# Designing an antibody Fv against a DUF2442 domain protein

This site on a DUF2442 domain-containing protein from Chromatiaceae posed a mixed chemical problem. Hydrophobic side chains lay among polar and charged ones across strands and loops, so a binder had to cover nonpolar surface without leaving polar groups buried and unpaired.

Target sequence: MNIPKVQSAIPQEGHFLVVLFSNGKRKKYDINRLTEREMFLPLQNPAFFRNVSVEPGGHAVSWNSEIDISEYELWQNGEEMP

Starting Fv: VH: EVQLVQSGAEVKKPGSSVKVSCKASGGTFRLNEFSWVRQAPGQGLEWMGVIIPIFGIANYAQKFQGRVTITADESTSTAYMELSSLRSEDTAVYYCARNDPQATIFSFAYWGQGTLVTVSS VL: NFMLTQPHSVSESPGKTVTISCTRSSGNIGNNYVQWYQQRPGSAPTTVIYENKKRPSGVPDRFSGSIDSSSNSASLTISGLKTEDEADYYCQSIDLDDLYVVFGGGTKLTVL

This is the structural model for those sequences.
Amino acid sequence: MNIPKVQSAIPQEGHFLVVLFSNGKRKKYDINRLTEREMFLPLQNPAFFRNVSVEPGGHAVSWNSEIDISEYELWQNGEEMP
Amino acid sequence: EVQLVQSGAEVKKPGSSVKVSCKASGGTFRLNEFSWVRQAPGQGLEWMGVIIPIFGIANYAQKFQGRVTITADESTSTAYMELSSLRSEDTAVYYCARNDPQATIFSFAYWGQGTLVTVSS
Amino acid sequence: NFMLTQPHSVSESPGKTVTISCTRSSGNIGNNYVQWYQQRPGSAPTTVIYENKKRPSGVPDRFSGSIDSSSNSASLTISGLKTEDEADYYCQSIDLDDLYVVFGGGTKLTVL
């Protein structure tokens, strides 16, 4: 099963991302599921969290060279839009 | 339940502008996409453009680029389409349409009742 | 931009099956989802098929959609044709890279 790529990712109040995928589908991803891990703790800072970008090719979103989330994680563990 | 209620019919002179509203109920307004589609008398459907507020997207069909502006007001849950420099060939029924959030974008699951805009001298 | 070509009209008797074609002029039709809309006179369109072959709630299973990559086309098939199926039918495809929508020219279905 092919995992779609990330086309756009928008940070939202409440520490979640709204993600548009290359197949036209959208998902909501809760960042708080990751902030238990030490490497993701910086995402608790709202200004840092808001500076997310989509990596070339749509294979991940990232905040810096060490903090990223793959398209696989966003697709598999993202929630359907309400 | 999702409903899209559009503003009433308008009669306009060539060279003027029209702004049609589409009030949405049901669901979360900013998370949805709203497209405008027109249909001239006896003709087919013609997509004009879209707004997707959460992504900051407003995109227009090439034919209407420069004449159409699509906007959204989250506080009133209302999308707008403004078409400027009106000509007689812009006489049409103008529909707003909204996606199902769980389907692909541009799947127009809900449609407004339509707004007739007549352009005559 | 690409075009979607539909027959101008089709007709068939009640109880029979009709197929309405929708041919894409450039690009692979299978790369983007196709929707189908029904429009009765004086009314707004309603969706009968989305994402190639899915039916919205309330649309009977005698409506089906398919994709044929070899002819670069989509098809709407209505079996067990009823007089209330008499309407205009539009196919729609999208371009997700440039974020735009194309409708077919529409097909008038007459139920004899």

Numbering runs sequentially along each chain, not by an antibody scheme. All structures and binding effects here were predicted by computation, and none was measured. Each step mutated the template, meaning the best design so far.

## Step 1: light-chain L96V

Against the target, light-chain L96V made for a better predicted binder and became the template. In CDR-L3, leucine had touched target N23 and G24, whereas the shorter valine lay against S22 and G24. A backbone hydrogen bond to target Q7 passed to light-chain D97. Valine may have suited this turn better, but heavy-chain L31 and F55 lost some packing, so the contacts gave no clear explanation.

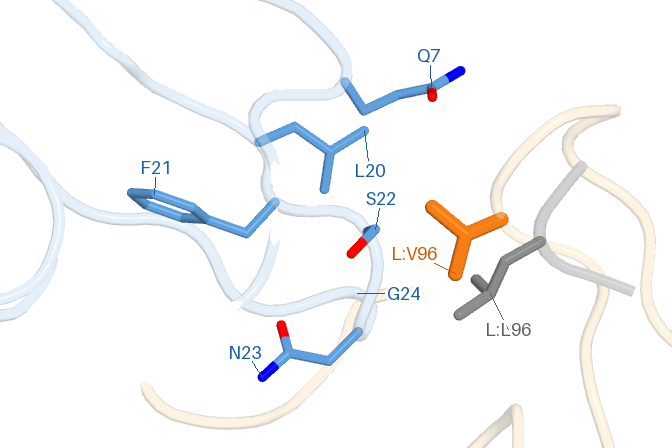
Light-chain L96V, with the old side chain in gray, the new one in orange, and target Q7 and L20 through G24 in blue. These views use one predicted model apiece and draw its polar contacts as dashes; the text counts only contacts that most of the models share.

## Step 2: heavy-chain L31I + light-chain N32L

Heavy-chain L31I + light-chain N32L seemed to hurt predicted binding and was dropped. In CDR-H1, isoleucine reached target M81 and P82 but lost the backbone hydrogen bond to R26. In CDR-L1, leucine rested on target N23, where asparagine had only grazed S22. More packing did not mean a better design, and neither mutation could be blamed alone.

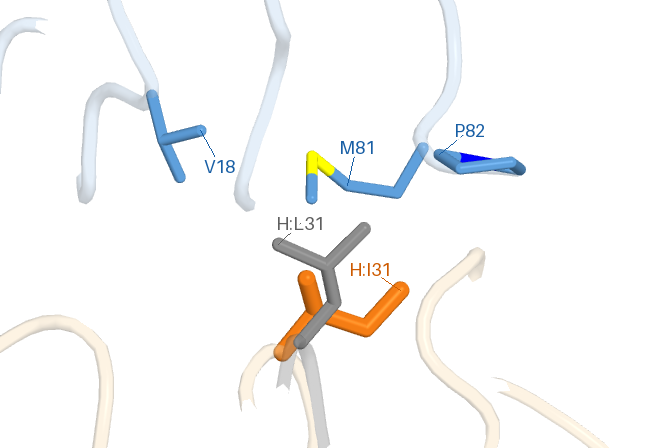
Heavy-chain L31I beside target V18, M81 and P82.

## Step 3: heavy-chain L31I + F55Y + P101A + light-chain Y33I

Put simply, heavy-chain L31I + F55Y + P101A + light-chain Y33I was predicted to make the Fv stick far less tightly. In the template, heavy-chain L31 had bonded to target R26, F55 had covered target I10 and L20, and P101 had brushed target R26, M81 and P82. Light-chain Y33 had met target N23 and K25. The variant could not be placed reliably, leaving the cause unresolved, and was discarded.

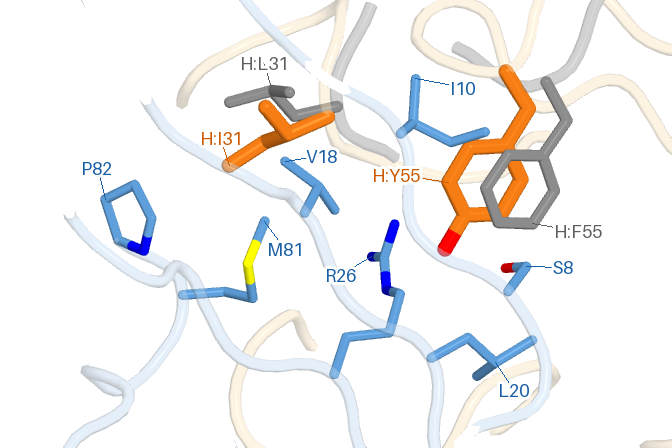
Heavy-chain L31I + F55Y with target S8, I10, V18, L20, R26, M81 and P82.

## Step 4: heavy-chain L31Y

Heavy-chain L31Y made for an essentially unchanged binder in the prediction. Tyrosine kept the backbone hydrogen bond to target R26 and added packing against M81 and P82. That extra contact brought no clear benefit, so the template kept leucine.

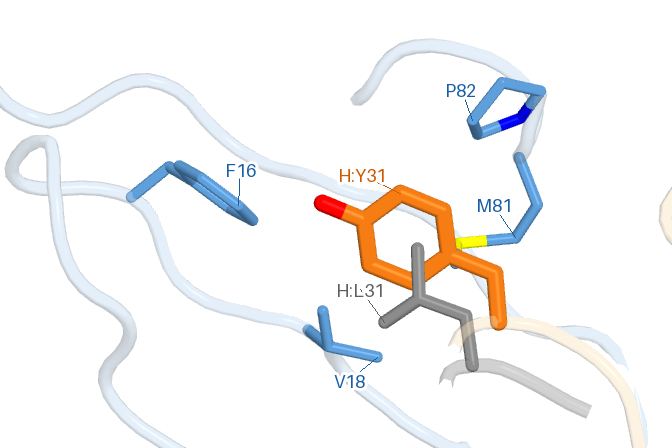
Heavy-chain L31Y near target F16, V18, M81 and P82.

## Step 5: heavy-chain T104V + light-chain V96L

Heavy-chain T104V + light-chain V96L seemed not to matter for computed binding and was not kept. In CDR-H3, valine still touched target G24 but lacked the hydroxyl that had bonded to its backbone. The restored light-chain leucine recovered its original contacts, while heavy-chain L31 and light-chain D97 lost their backbone hydrogen bonds. The contacts did not explain why reversing step 1 carried no net cost here.

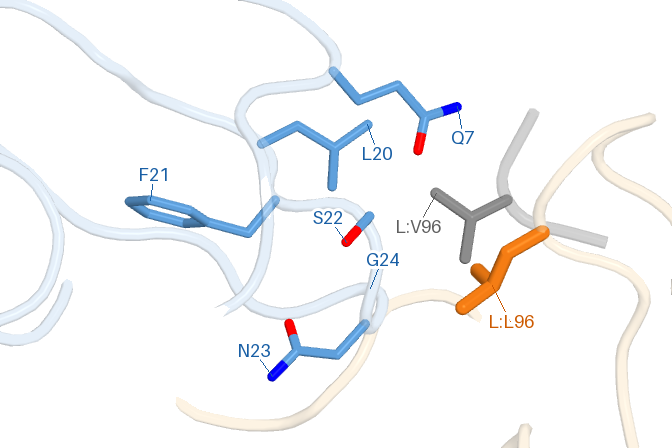
Light-chain V96L with target Q7 and L20 through G24.

## Step 6: heavy-chain T104S

With heavy-chain T104S, the Fv was expected to stick about as tightly as before. Serine stayed against target G24 without threonine's hydrogen bond, suggesting that this bond contributed little. The template was unchanged.

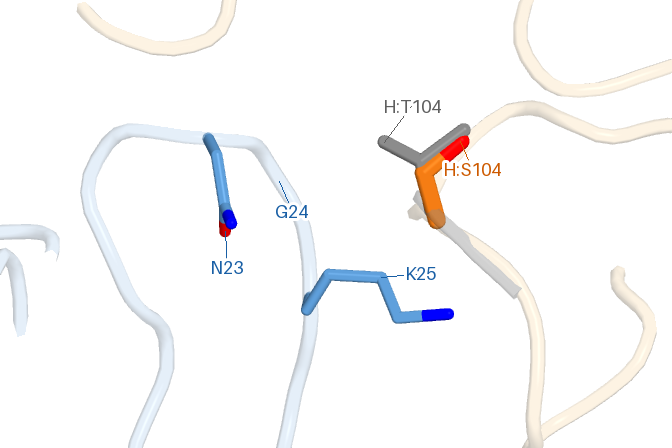
Heavy-chain T104S beside target N23, G24 and K25.

## Step 7: light-chain D97E

Light-chain D97E made for a better modelled binder and was carried forward. Glutamate preserved the negative charge and the backbone hydrogen bond to target Q7, and neighboring light-chain V96 gained its own bond to Q7. The longer side chain may have let CDR-L3 settle more favorably there.

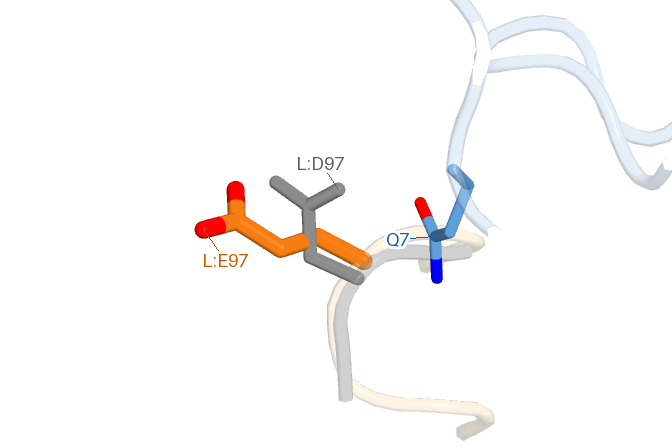
Light-chain D97E next to target Q7.

## Step 8: heavy-chain T104S

On the new template, heavy-chain T104S seemed to make no real difference to predicted binding and was set aside. Packing replaced the hydrogen bond to target G24. Heavy-chain P101 gained contact with target P82, while heavy-chain Q102 lost its bond to the target M81 backbone and light-chain E51 lost packing against target K25.

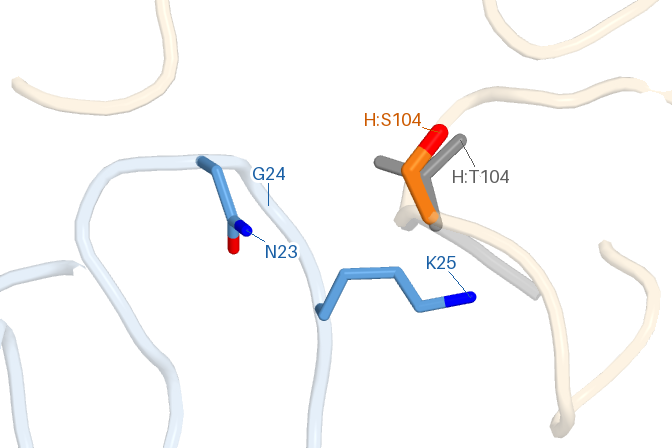
Heavy-chain T104S with target N23, G24 and K25.

## Step 9: heavy-chain F55I

Heavy-chain F55I was predicted to make the Fv hold the target far less tightly. The CDR-H2 phenylalanine had spanned target I10 and L20, but isoleucine reached only I10. Light-chain V96 and E97 also lost their bonds to target Q7. The broad ring probably helped seat the whole Fv on the hydrophobic strand surface, and it stayed in the template.

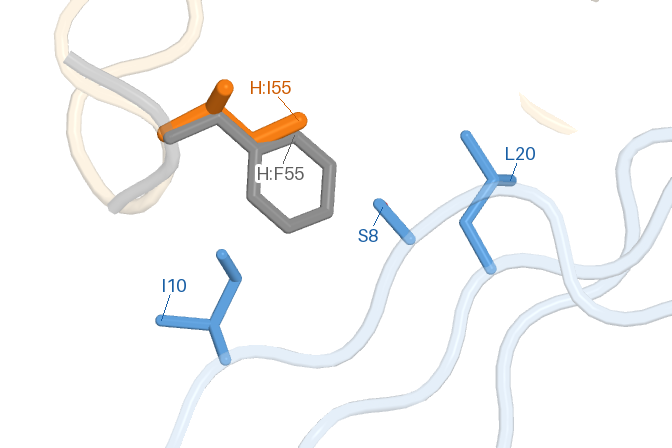
Heavy-chain F55I near target S8, I10 and L20.

## Step 10: heavy-chain R30K + T104D + I105M + light-chain L99Q

Heavy-chain R30K + T104D + I105M + light-chain L99Q made for a far worse predicted binder and was rejected. Heavy-chain R30 and T104 had hydrogen-bonded to target Q12 and G24, respectively. Heavy-chain I105 had nestled against target L20, G24 and R26, pairing backbones with G24, while light-chain L99 had skimmed target L20. No dependable binding arrangement emerged, so the loss could not be traced to one mutation.

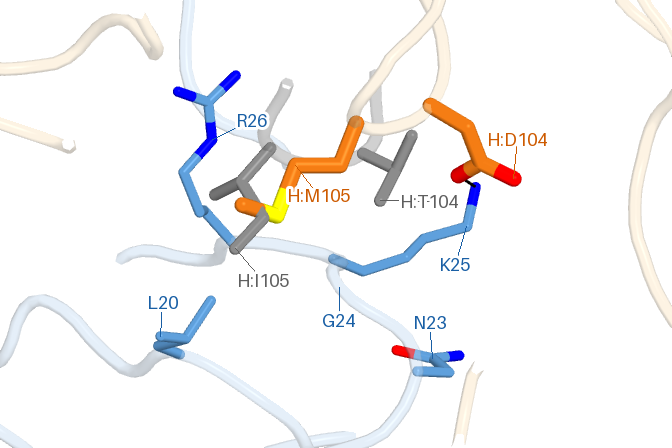
Heavy-chain T104D + I105M with target L20 and N23 through R26.

## Step 11: light-chain N28S

Light-chain N28S seemed not to matter for modelled binding and was not adopted. Neither side chain at this CDR-L1 position made lasting contact with the target, which probably explained the result.

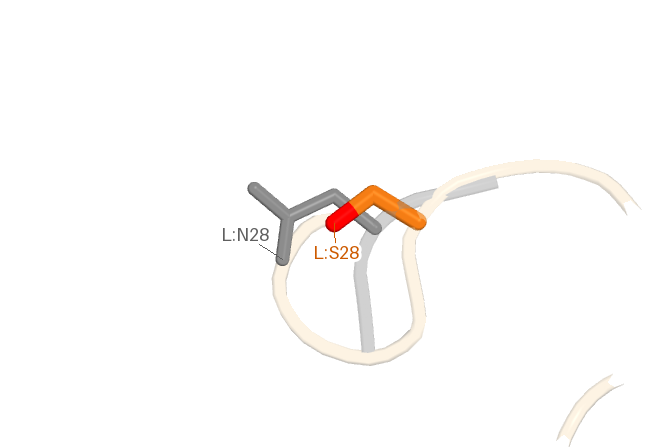
Light-chain N28S, with no target residue close enough to be drawn.

## Step 12: heavy-chain T104S + light-chain N28S

Put simply, heavy-chain T104S + light-chain N28S left the predicted grip on the target much as before. Heavy-chain S104 again touched target G24 without the hydrogen bond, and light-chain S28 found no steady partner. The template stood.

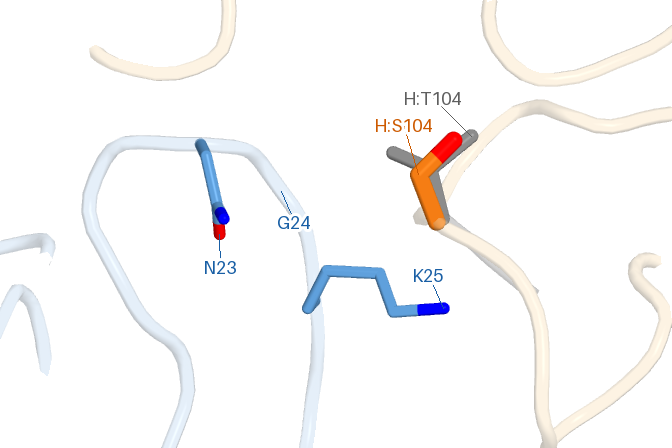
Heavy-chain T104S near target N23, G24 and K25.

## Step 13: heavy-chain T104L + I105V

Heavy-chain T104L + I105V made for a far worse computed binder and was dropped. Both original residues had hydrogen-bonded to the target G24 backbone, but the variant yielded no trustworthy complex for comparison. Leucine might have crowded that turn, or valine might have fitted target L20 less well in this setting. The pair did not separate these possibilities.

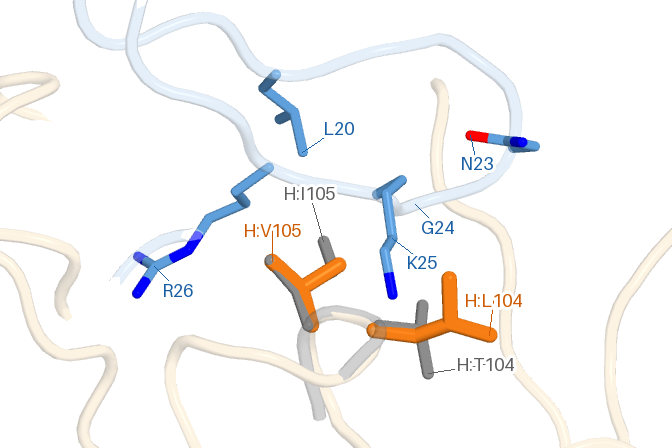
Heavy-chain T104L + I105V with target L20 and N23 through R26.

## Step 14: heavy-chain I105S

Heavy-chain I105S seemed to hurt predicted binding severely, and the template kept isoleucine. The variant's placement was uncertain, but this time a single mutation was responsible. Small, polar serine probably could not replace the nonpolar packing against target L20, G24 and R26.

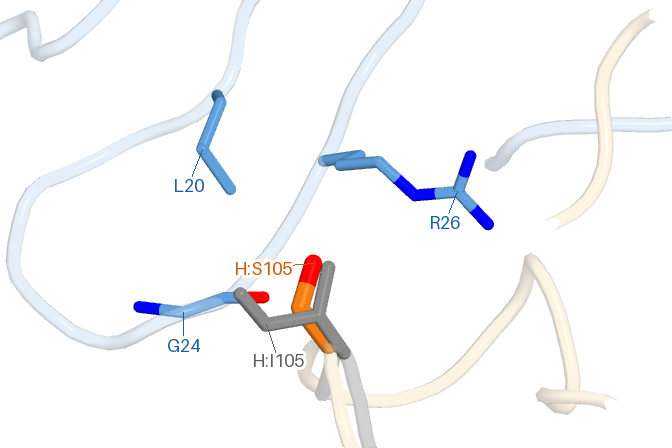
Heavy-chain I105S laid onto the template's pose, with target L20, G24 and R26.

## Step 15: heavy-chain N99S + T104S

Heavy-chain N99S + T104S was predicted to make the Fv stick more tightly, and both mutations entered the template. In CDR-H3, S99 hydrogen-bonded to target R26, which asparagine had scarcely reached, and S104 traded its bond to target G24 for packing. Heavy-chain E33 gained a salt bridge to target R26, while heavy-chain L31 and F55 regained contact with target M81 and S8, respectively. Since T104S alone had been neutral, N99S probably drove the gain through better pairing with the arginine, although it was never tried alone.

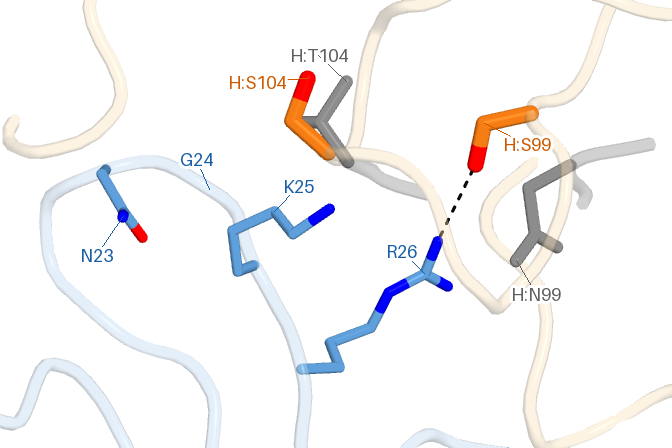
Heavy-chain N99S + T104S beside target N23 through R26.

## Step 16: heavy-chain T28I + L31Y + E33D + I105V

Heavy-chain T28I + L31Y + E33D + I105V made for a better predicted binder and became the template. In CDR-H1, I28 just reached target P82, Y31 added target V18 and P82 to leucine's contacts, and D33 kept the salt bridge to target R26. Heavy-chain V105 preserved isoleucine's contacts, which hinted that T104L had been the trouble in step 13. Heavy-chain I54 and P101 gained packing, while heavy-chain S99 lost its bond to target R26. No single mutation could be credited, and L31Y alone had been neutral on an earlier template.

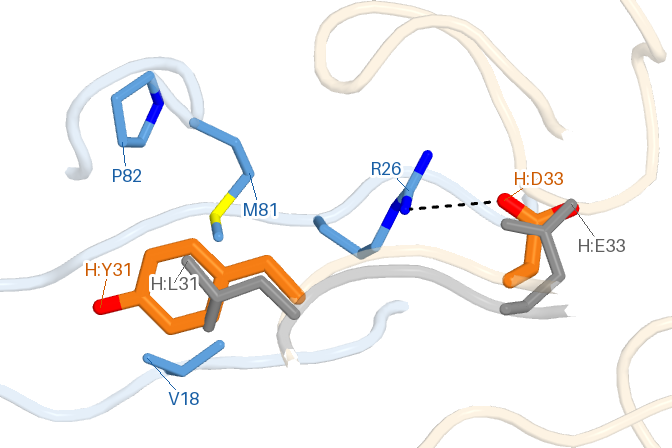
Heavy-chain L31Y + E33D with target V18, R26, M81 and P82.

## Combined design: heavy-chain T28I + L31Y + E33D + N99S + T104S + I105V + light-chain L96V + D97E

The step 16 design was the best overall. It was predicted to bind far better than the starting Fv, with a confidently modelled interface.

Final Fv: VH: EVQLVQSGAEVKKPGSSVKVSCKASGGIFRYNDFSWVRQAPGQGLEWMGVIIPIFGIANYAQKFQGRVTITADESTSTAYMELSSLRSEDTAVYYCARSDPQASVFSFAYWGQGTLVTVSS VL: NFMLTQPHSVSESPGKTVTISCTRSSGNIGNNYVQWYQQRPGSAPTTVIYENKKRPSGVPDRFSGSIDSSSNSASLTISGLKTEDEADYYCQSIDVEDLYVVFGGGTKLTVL

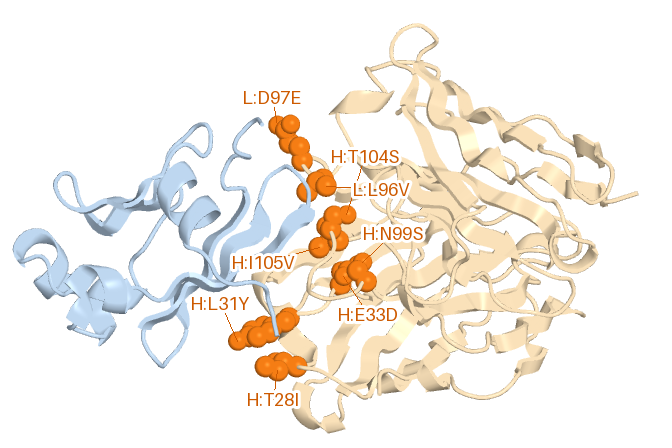
The final complex, with the target in pale blue, the Fv in pale orange, and side chains that differ from the start as orange spheres.

## What the target wanted from a binder

The predictions favored hydrophobic cover around target L20, supplied by an aromatic ring at heavy-chain 55 and isoleucine or valine at heavy-chain 105. Heavy-chain I54, Y31 and P101 extended that cover across target I10, V18, M81 and P82. Near target R26, the best designs combined an acid at heavy-chain 33 with a small serine at heavy-chain 99. Light-chain V96 and E97 were preferred beside target Q7, and light-chain E51 paired with target K25. Backbone hydrogen bonds to target Q7, G24 and R26 accompanied this packing.

The predictions argued most clearly against replacing the heavy-chain F55 ring with a smaller aliphatic group or making heavy-chain 105 small and polar. Heavy-chain 104 tolerated small side chains, whereas leucine and aspartate appeared there only in combinations that fared far worse. Extra packing against target M81 and P82 was not enough by itself to improve predicted binding.